# An antibody Fv against a bacterial ferritin Dps family protein

An isoleucine at the end of a helix offers a hydrophobic foothold among acidic neighbours. It belongs to our target, a bacterial ferritin Dps family protein, and the site around it takes in that helix, the following loop and the N-terminal helix.

The target sequence: MKHIDLLQKYLANLSVLNIKLHNIHWNVVGNQFMEVHKFTEEIYDQLFENFDEVAELLKTKKVTPLSTMAEYLEIATIDEIKAKDFLVKESLEIIKMDLESMKELATEIRNTADEEGDFETVAMFEDYVADLSKNIWFVEAMLQ

The starting antibody Fv: VH: QITLKESGPTLVKPTQTLTLTCTVSGFEHPFFQLHWIRQPPGKALEWLGVIVGEYLPKYNAAFMSRLTITKDNSKNQVVLTMNNMDPVDTATYYCARRDRGGRGLRYWGQGTLVTVSS VL: DIQMTQSPSSLSASVGDRVTITCKASQDNSYNLAWYQQKPGKAPKLLIYDADSRATGVPDRFSGSGYGTDFTFTISSLQPEDIATYFCQQSSGQTLTFGQGTKLEIK

Co-folded model of the target and the binder:
């Protein structure tokens, strides 16, 4: 089923984005350091809970989730970044782009699961879309 | 050890449909990303598309109107179908897969030359 | 669409020379760039991935550097077996774009 393949991609993206948000959490510099430092922590904590939930959802469907870093990096569409000093605006633009990509994928999963009658997946990803939308609003407000 | 092998016809007439098969072996995990790339004689490599898992193809916009990539899990095969072949489509066709944990294409088939002529 | 411009299109050098090839992307895509070696009649061989990481089994005379849009591939001391065409490849998510290639010959 297509939405099962999309779930594996989402899981891979969560793993890569977790490390990417930690990179920004550690390496951001500038006037609003503390705001970005706290914001990235809130996001990666939320997404790490999602990471376990998506993997367990796959298990309830008798699908083995991707479970190694090598597999995650092969499949993910969220790009890693190298460590450097990130300016606050630069950091927020990266975060916004990745959250928008995650929201697009989460929406596709929700809609595809609905077509397949997989209502447990629909419910989970409607909540994820709502959470991502709130975080994107916050990033956009911080960028002004 | 992962190995890839392309198979299919080496001569196709203009307007015909090309079907190529990439057979994958030595593979531990069934969920993978496999690319099709071609190279006209003496020219640069051209990316055609990818399939992720069984159901997630993505195509180069230049070819998407006549290109289909599917996976046959019962045979560990990925199939490229390209409609309405033209002499400019004469090329060596490769299947390739990314290195584990990297973004480069580490595993390549040997390639198959497809000639499109009357 | 990302466009890749590779320079030079051909190059002649002597054994022992330092060889440098450049690749410029039309859009910033971080370090998502690979370098391949292709000998006549053969499939491409991955040399460098993620701009600067050598693939397993690749000699240390081959190196890469760069970030964003400007990337460099270097052979520190050219060997006779290095005669080939070299090309870069950038990815954006799952899509790939290849450079035009650089044909390397030994004087």

Nothing here is measured; every structure and binding effect is a computational prediction. Numbering runs sequentially along each chain. Binder residues are marked heavy or light, and unmarked residues are the target's. Each candidate is built from the incumbent, the best design so far, and compared with it.

## Heavy CDR1 and the patch between the helices

Do heavy F31E and heavy E54H make this binder stickier to the target? The CDR1 phenylalanine lies against D5, Q8, L66 and I75, while the CDR2 glutamate hydrogen-bonds to D5 through its backbone.

No, it is predicted to be far less sticky, with no reliable binding pose. A carboxylate beside D5 and two hydrophobic side chains is a plausible culprit, though the histidine may contribute.

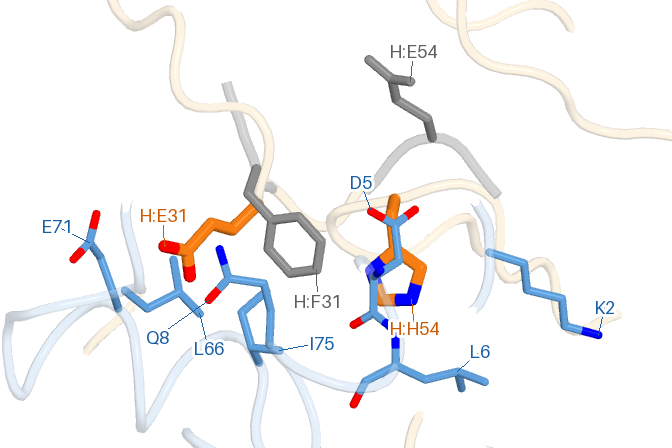
Heavy F31E and E54H are laid onto the starting pose near D5, L66 and I75, with old side chains gray, new ones orange and target residues blue. Throughout, dashed lines are the polar contacts of just the one model drawn; the text goes by what most predictions agree on, which may be fewer bonds.

True or false: heavy F31G with light N32S makes a weaker binder. The same phenylalanine goes, along with a light CDR1 asparagine that touches and hydrogen-bonds to D79.

True, predicted binding is far weaker, and the complex cannot be modelled with confidence. Both candidates remove the ring, suggesting that this patch needs filling, but neither tests that alone.

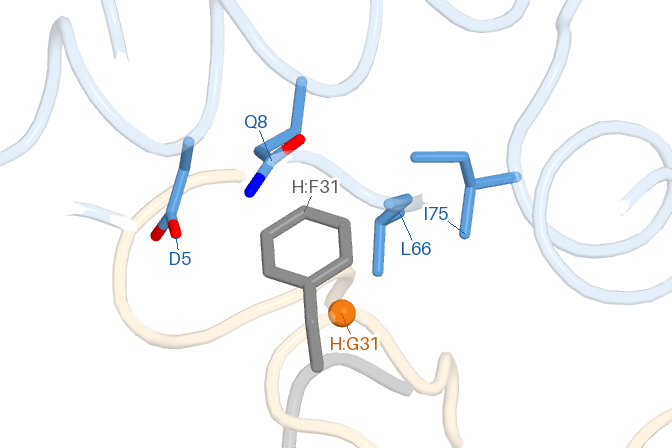
Heavy F31G is shown with D5, Q8, L66 and I75.

## Heavy CDR3 and the acidic end of the helix

Does heavy R97N strengthen the binder's hold on the target? This arginine forms a salt bridge with E74.

No, the predicted hold gets far weaker, leaving no trustworthy pose. Short, neutral asparagine probably can neither reach E74 nor balance its charge.

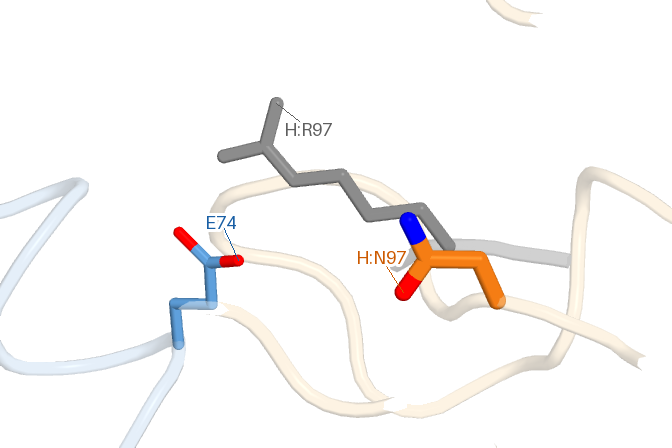
Heavy R97N is shown with E74.

Does heavy R100G render the binder less effective? This arginine only grazes A70.

No, it is predicted to bind more effectively, and this candidate becomes the incumbent. The glycine brushes A70, L73 and E74, while hydrogen bonds appear from the heavy Q33 backbone to E74 and from heavy R98 to the A76 backbone. Shedding a bulky, underused side chain may let the loop settle closer.

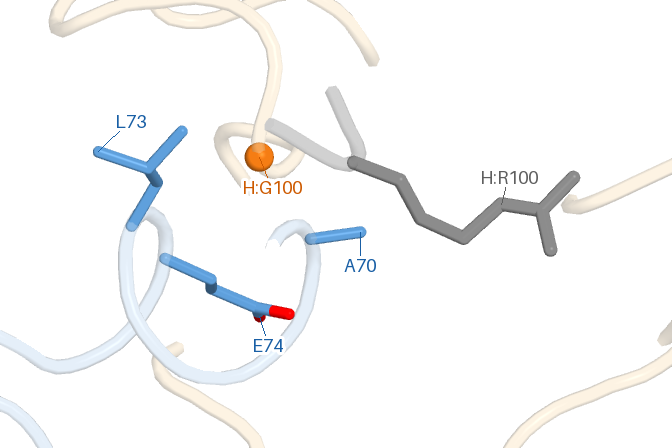
Heavy R100G appears beside A70, L73 and E74.

Do heavy D99F and heavy R103S make the binder stickier? The aspartate hardly meets E74, whereas the arginine forms a salt bridge with D79 and hydrogen-bonds to the backbones of A76 and I78.

No, it is modelled as about equally sticky, so the incumbent stays. The serine has no lasting contact, and heavy R98 loses its bonds to the E74 and A76 backbones. New packing may compensate: the phenylalanine meets A70, and heavy H29 meets T64 and L66, also bonding to the T64 backbone.

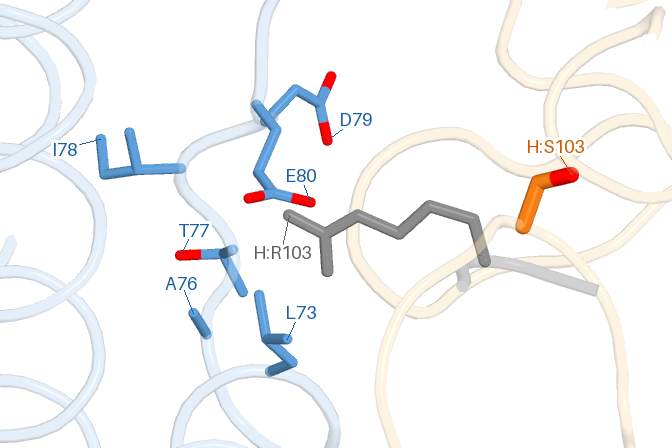
Heavy R103S is drawn with A76, I78 and D79.

True or false: heavy E54K with heavy R103W weakens binding. The glutamate's backbone bonds to D5, and the arginine holds A76, I78 and D79.

True, computed binding weakens. The lysine only skims D5, and the tryptophan rests on D79 without a salt bridge. Heavy Q33 gains packing on E74, while heavy R98 trades its bonds to the E74 and A76 backbones for one to L73. Lost polar contacts at either site could explain the decline.

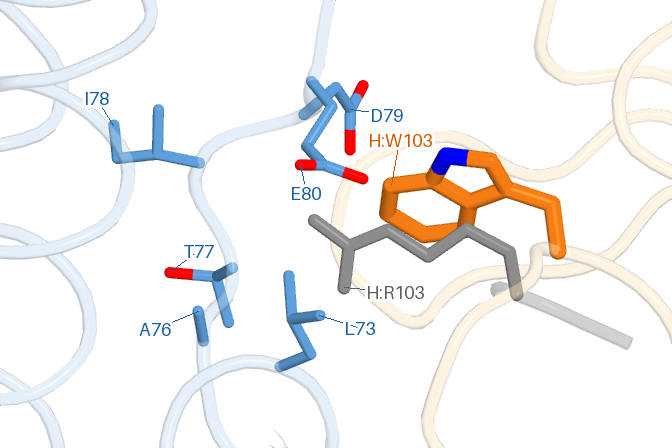
Heavy R103W is drawn with A76, I78 and D79.

## Heavy CDR2 and the N-terminal helix

Do heavy E54D and heavy Y55T strengthen the hold? Both original residues bond to D5 through their backbones, and the tyrosine also covers M1, K2 and D5.

No, predicted binding gets far weaker, and no convincing pose emerges. Threonine cannot cover as much surface, and aspartate may hold its negative charge uncomfortably near D5.

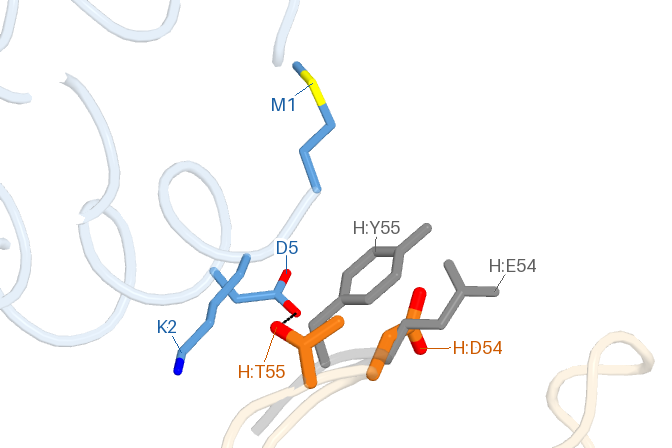
Heavy E54D and Y55T appear with M1, K2 and D5.

Do heavy L56P and light D50P render the binder less effective? The leucine nestles against K2, D5 and L6; the aspartate, in light CDR2, just reaches K82.

Yes, far less effective in the prediction, with the binder's placement uncertain. Proline restricts the backbone and removes its amide hydrogen, so either loop could be distorted.

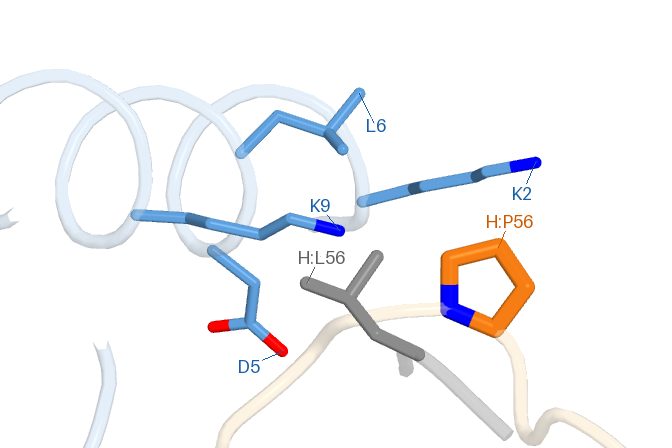
Heavy L56P is laid onto the incumbent's pose near K2, D5, L6 and K9.

Do heavy L56I and light G93M make the binder stickier? The leucine again starts against K2, D5 and L6, and the light CDR3 glycine brushes T77.

No, it is computed to be far less sticky, without a dependable pose. Isoleucine branches nearer the backbone and may fit the helix poorly, or methionine may crowd a turn that needs glycine.

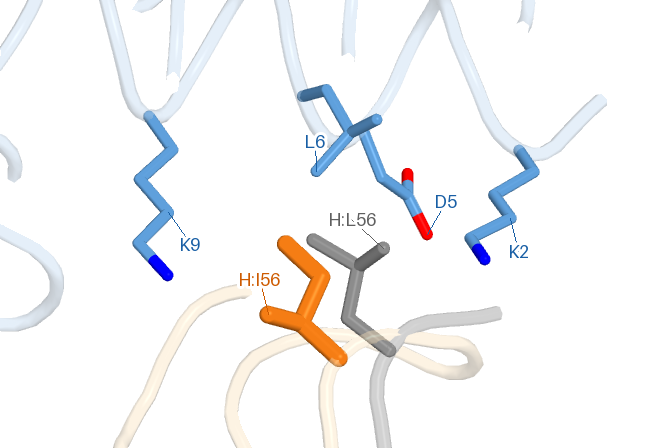
Heavy L56I is shown near K2, D5, L6 and K9.

True or false: heavy G53L with heavy E54N makes a weaker binder. The glycine scarcely contacts D5, to which the glutamate's backbone bonds.

False, predicted binding is stronger, and both swaps enter the incumbent. The leucine packs against D5 and I75, and the asparagine keeps the backbone bond. Heavy CDR1 rearranges: heavy F32 gains packing on L66 and E71 and a backbone bond to E74, while heavy F31 leaves D5 and Q8 and heavy H29 stops packing on E71. Filling space beside I75 and removing a negative charge near D5 may both help.

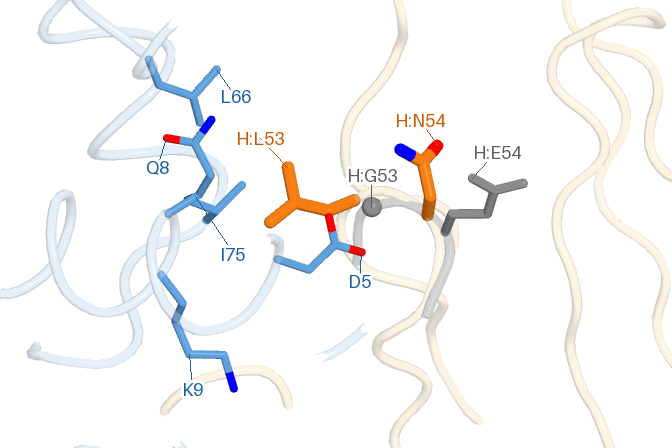
Heavy G53L and E54N appear with D5, Q8 and I75.

## Both chains, from the N-terminus to the D79 loop

Do heavy R97Y and heavy R103W strengthen the hold? In this incumbent, the first arginine only grazes E74, and the second forms a salt bridge with D79.

No, predicted binding stays roughly where it was, and neither swap is kept. The tyrosine packs against E74 and hydrogen-bonds to it, the tryptophan skims A76 and D79, and heavy K58 approaches the like-charged K9. Unlike the earlier asparagine, tyrosine is long, and its contact with E74 may offset the lost bridge.

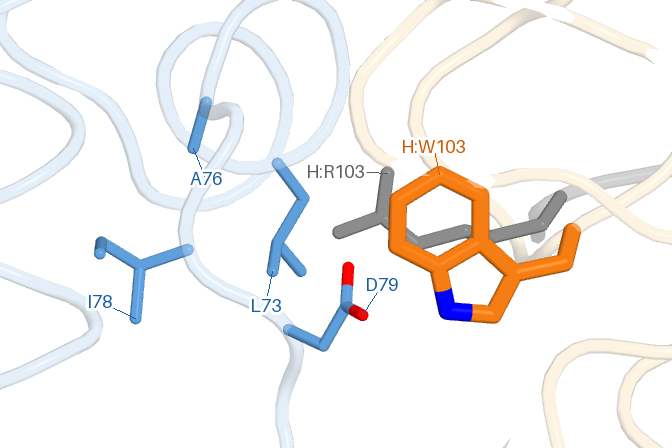
Heavy R103W is shown with L73, A76, I78 and D79.

Do heavy Y55T and light N32H render the binder less effective? The tyrosine covers M1, K2 and D5, and the asparagine hydrogen-bonds to D79.

Yes, it is predicted to be less effective. Threonine keeps the backbone bond to D5 and adds a side-chain bond, but the ring's packing is gone. Histidine rests on D79, which gains bonds from light S92 and light G93, while heavy Q33, heavy R98 and light Q94 lose bonds along L73 to I75. The new bonds apparently cannot repay these losses.

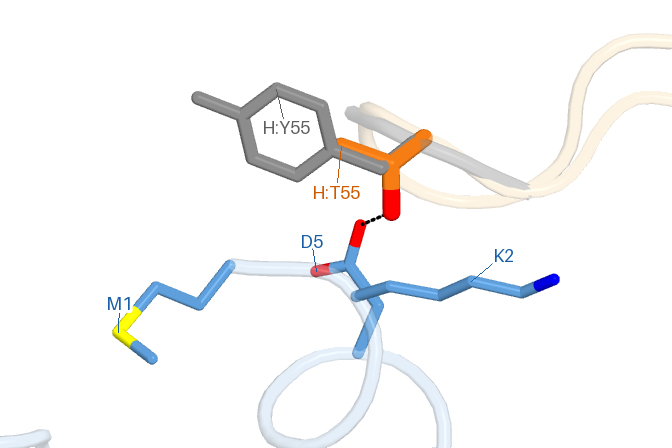
Heavy Y55T is drawn with M1, K2 and D5.

Do heavy F32L and heavy Y55T make the binder stickier? The phenylalanine touches L66, E71, E74 and I75 and bonds to E74 through its backbone; the tyrosine covers the N-terminus.

No, it is modelled as about equally sticky, and the incumbent stands. Leucine retains those contacts except L66, and threonine again exchanges packing for a bond to D5. Light N32 gains packing on D79, and heavy Q33 loses its backbone bond to E74. The leucine may be offsetting a cost of the threonine.

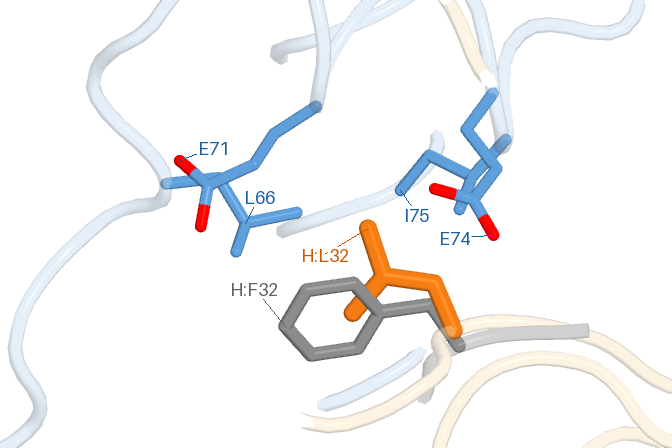
Heavy F32L is shown with L66, E71, E74 and I75.

True or false: heavy F32L with light N32H weakens binding. We again start with phenylalanine against L66, E71, E74 and I75, and asparagine bonded to D79.

False, computed binding strengthens, making this the incumbent. Leucine packs against E71, E74 and I75 without the backbone bond. Histidine lies against D79 and E80 and bonds to the E80 backbone, and light G93 bonds to D79. Heavy Q33 trades its backbone bond to E74 for packing, and heavy R98 loses its bond to L73. If effects roughly add across these three pairings, heavy F32L helps and heavy Y55T hurts, though the contacts do not explain the leucine's advantage.

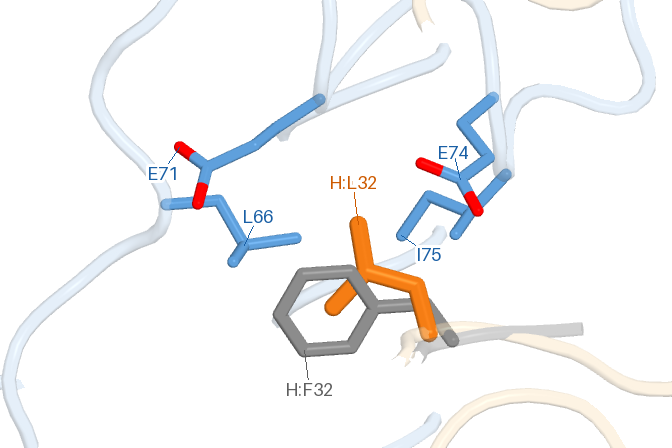
Heavy F32L appears beside L66, E71, E74 and I75.

## The heavy loops around E74 and I75

Do heavy Q33V and heavy G101I strengthen the hold? The CDR1 glutamine touches E74 and bonds to its backbone, and the CDR3 glycine shares a backbone-to-backbone bond with A70.

No, the predicted hold barely shifts, so neither is retained. Valine packs against E74 and I75, isoleucine finds no consistent partner, and heavy R103 gains a salt bridge with D79. These gains may simply balance the lost hydrogen bonds.

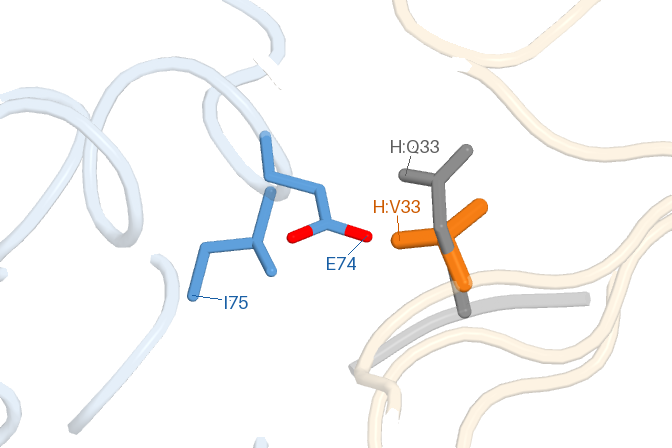
Heavy Q33V is drawn with E74 and I75.

Do heavy Q33T and heavy G102I render the binder less effective? The glutamine holds E74 as before, and this CDR3 glycine brushes L73 and E74.

No, it is predicted to be more effective, and both swaps are carried forward. Threonine packs against E74 and bonds to it through both backbone and side chain. Heavy R98 gains packing on E74 and a bond to the L73 backbone. The hydroxyl that valine lacks is an attractive explanation, but the isoleucine, despite making no stable target contact, could be shaping its loop.

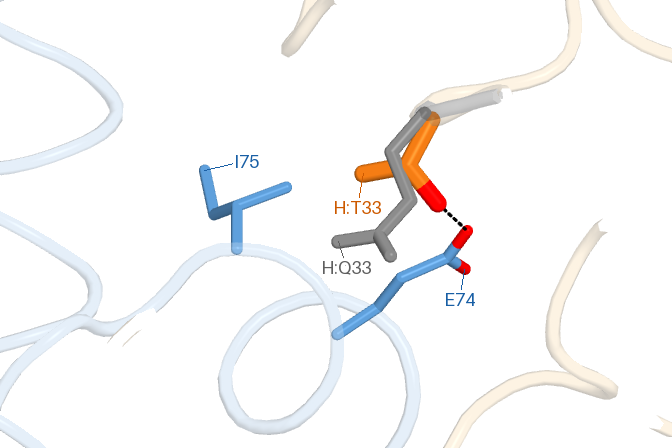
Heavy Q33T is drawn with E74 and I75.

Do heavy T33V and heavy L53D make the binder stickier? The threonine hydrogen-bonds to E74, and the leucine sits against D5, Q8 and I75.

No, it is predicted to be far less sticky, with no credible pose. Valine removes the hydroxyl, and aspartate probably puts a negative charge between acidic D5 and hydrophobic I75. Their costs cannot be separated.

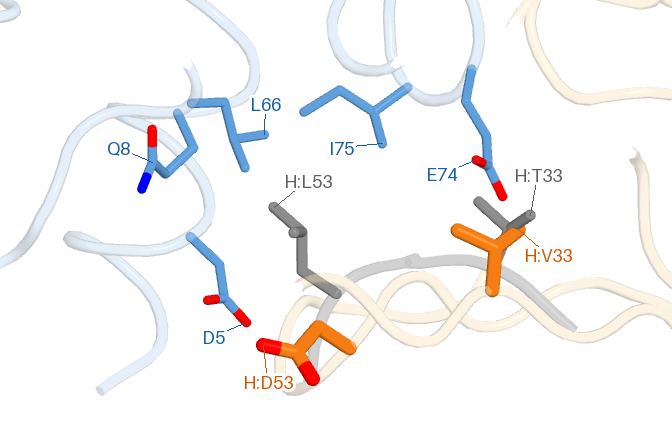
Heavy T33V and L53D are laid onto the incumbent's pose near D5, Q8, E74 and I75.

## The whole interface

The best design carries heavy F32L, Q33T, G53L, E54N, R100G and G102I, plus light N32H. It is predicted to bind far better than the start, with a confidently modelled interface.

Its sequence: VH: QITLKESGPTLVKPTQTLTLTCTVSGFEHPFLTLHWIRQPPGKALEWLGVIVLNYLPKYNAAFMSRLTITKDNSKNQVVLTMNNMDPVDTATYYCARRDGGIRGLRYWGQGTLVTVSS VL: DIQMTQSPSSLSASVGDRVTITCKASQDNSYHLAWYQQKPGKAPKLLIYDADSRATGVPDRFSGSGYGTDFTFTISSLQPEDIATYFCQQSSGQTLTFGQGTKLEIK

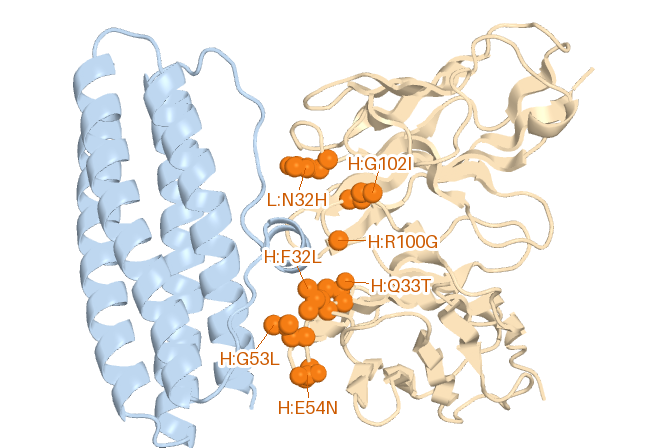
The final complex shows the target in pale blue and the binder in pale orange, with side chains that differ from the start as orange spheres.

What, then, does this target want? Around I75, the predictions favor aliphatic packing from heavy L32, V52 and L53. At E74 they favor hydrogen-bond donors and positive charge: the small hydroxyl side chain of heavy T33, a salt bridge from heavy R97, and heavy R98 reaching the backbone at the helix end. Nearby, glycine suits heavy position 100 better than arginine.

Along the N-terminal helix, they favor an aromatic ring at heavy Y55, leucine at heavy L56 and a neutral heavy N54 whose backbone bonds to D5. On the target's loop, the favored design places light Y31 and H32 against the stretch from D79 to K82, bonds light S92 and G93 to D79, and pairs light D52 with K82.

The predictions argue against acidic side chains between D5 and I75, a short neutral residue at heavy position 97, proline in the CDR2 loops, and stripping away hydrophobic cover without replacing it. Most of these preferences come from paired swaps, so they are firmer for the combinations than for any single residue.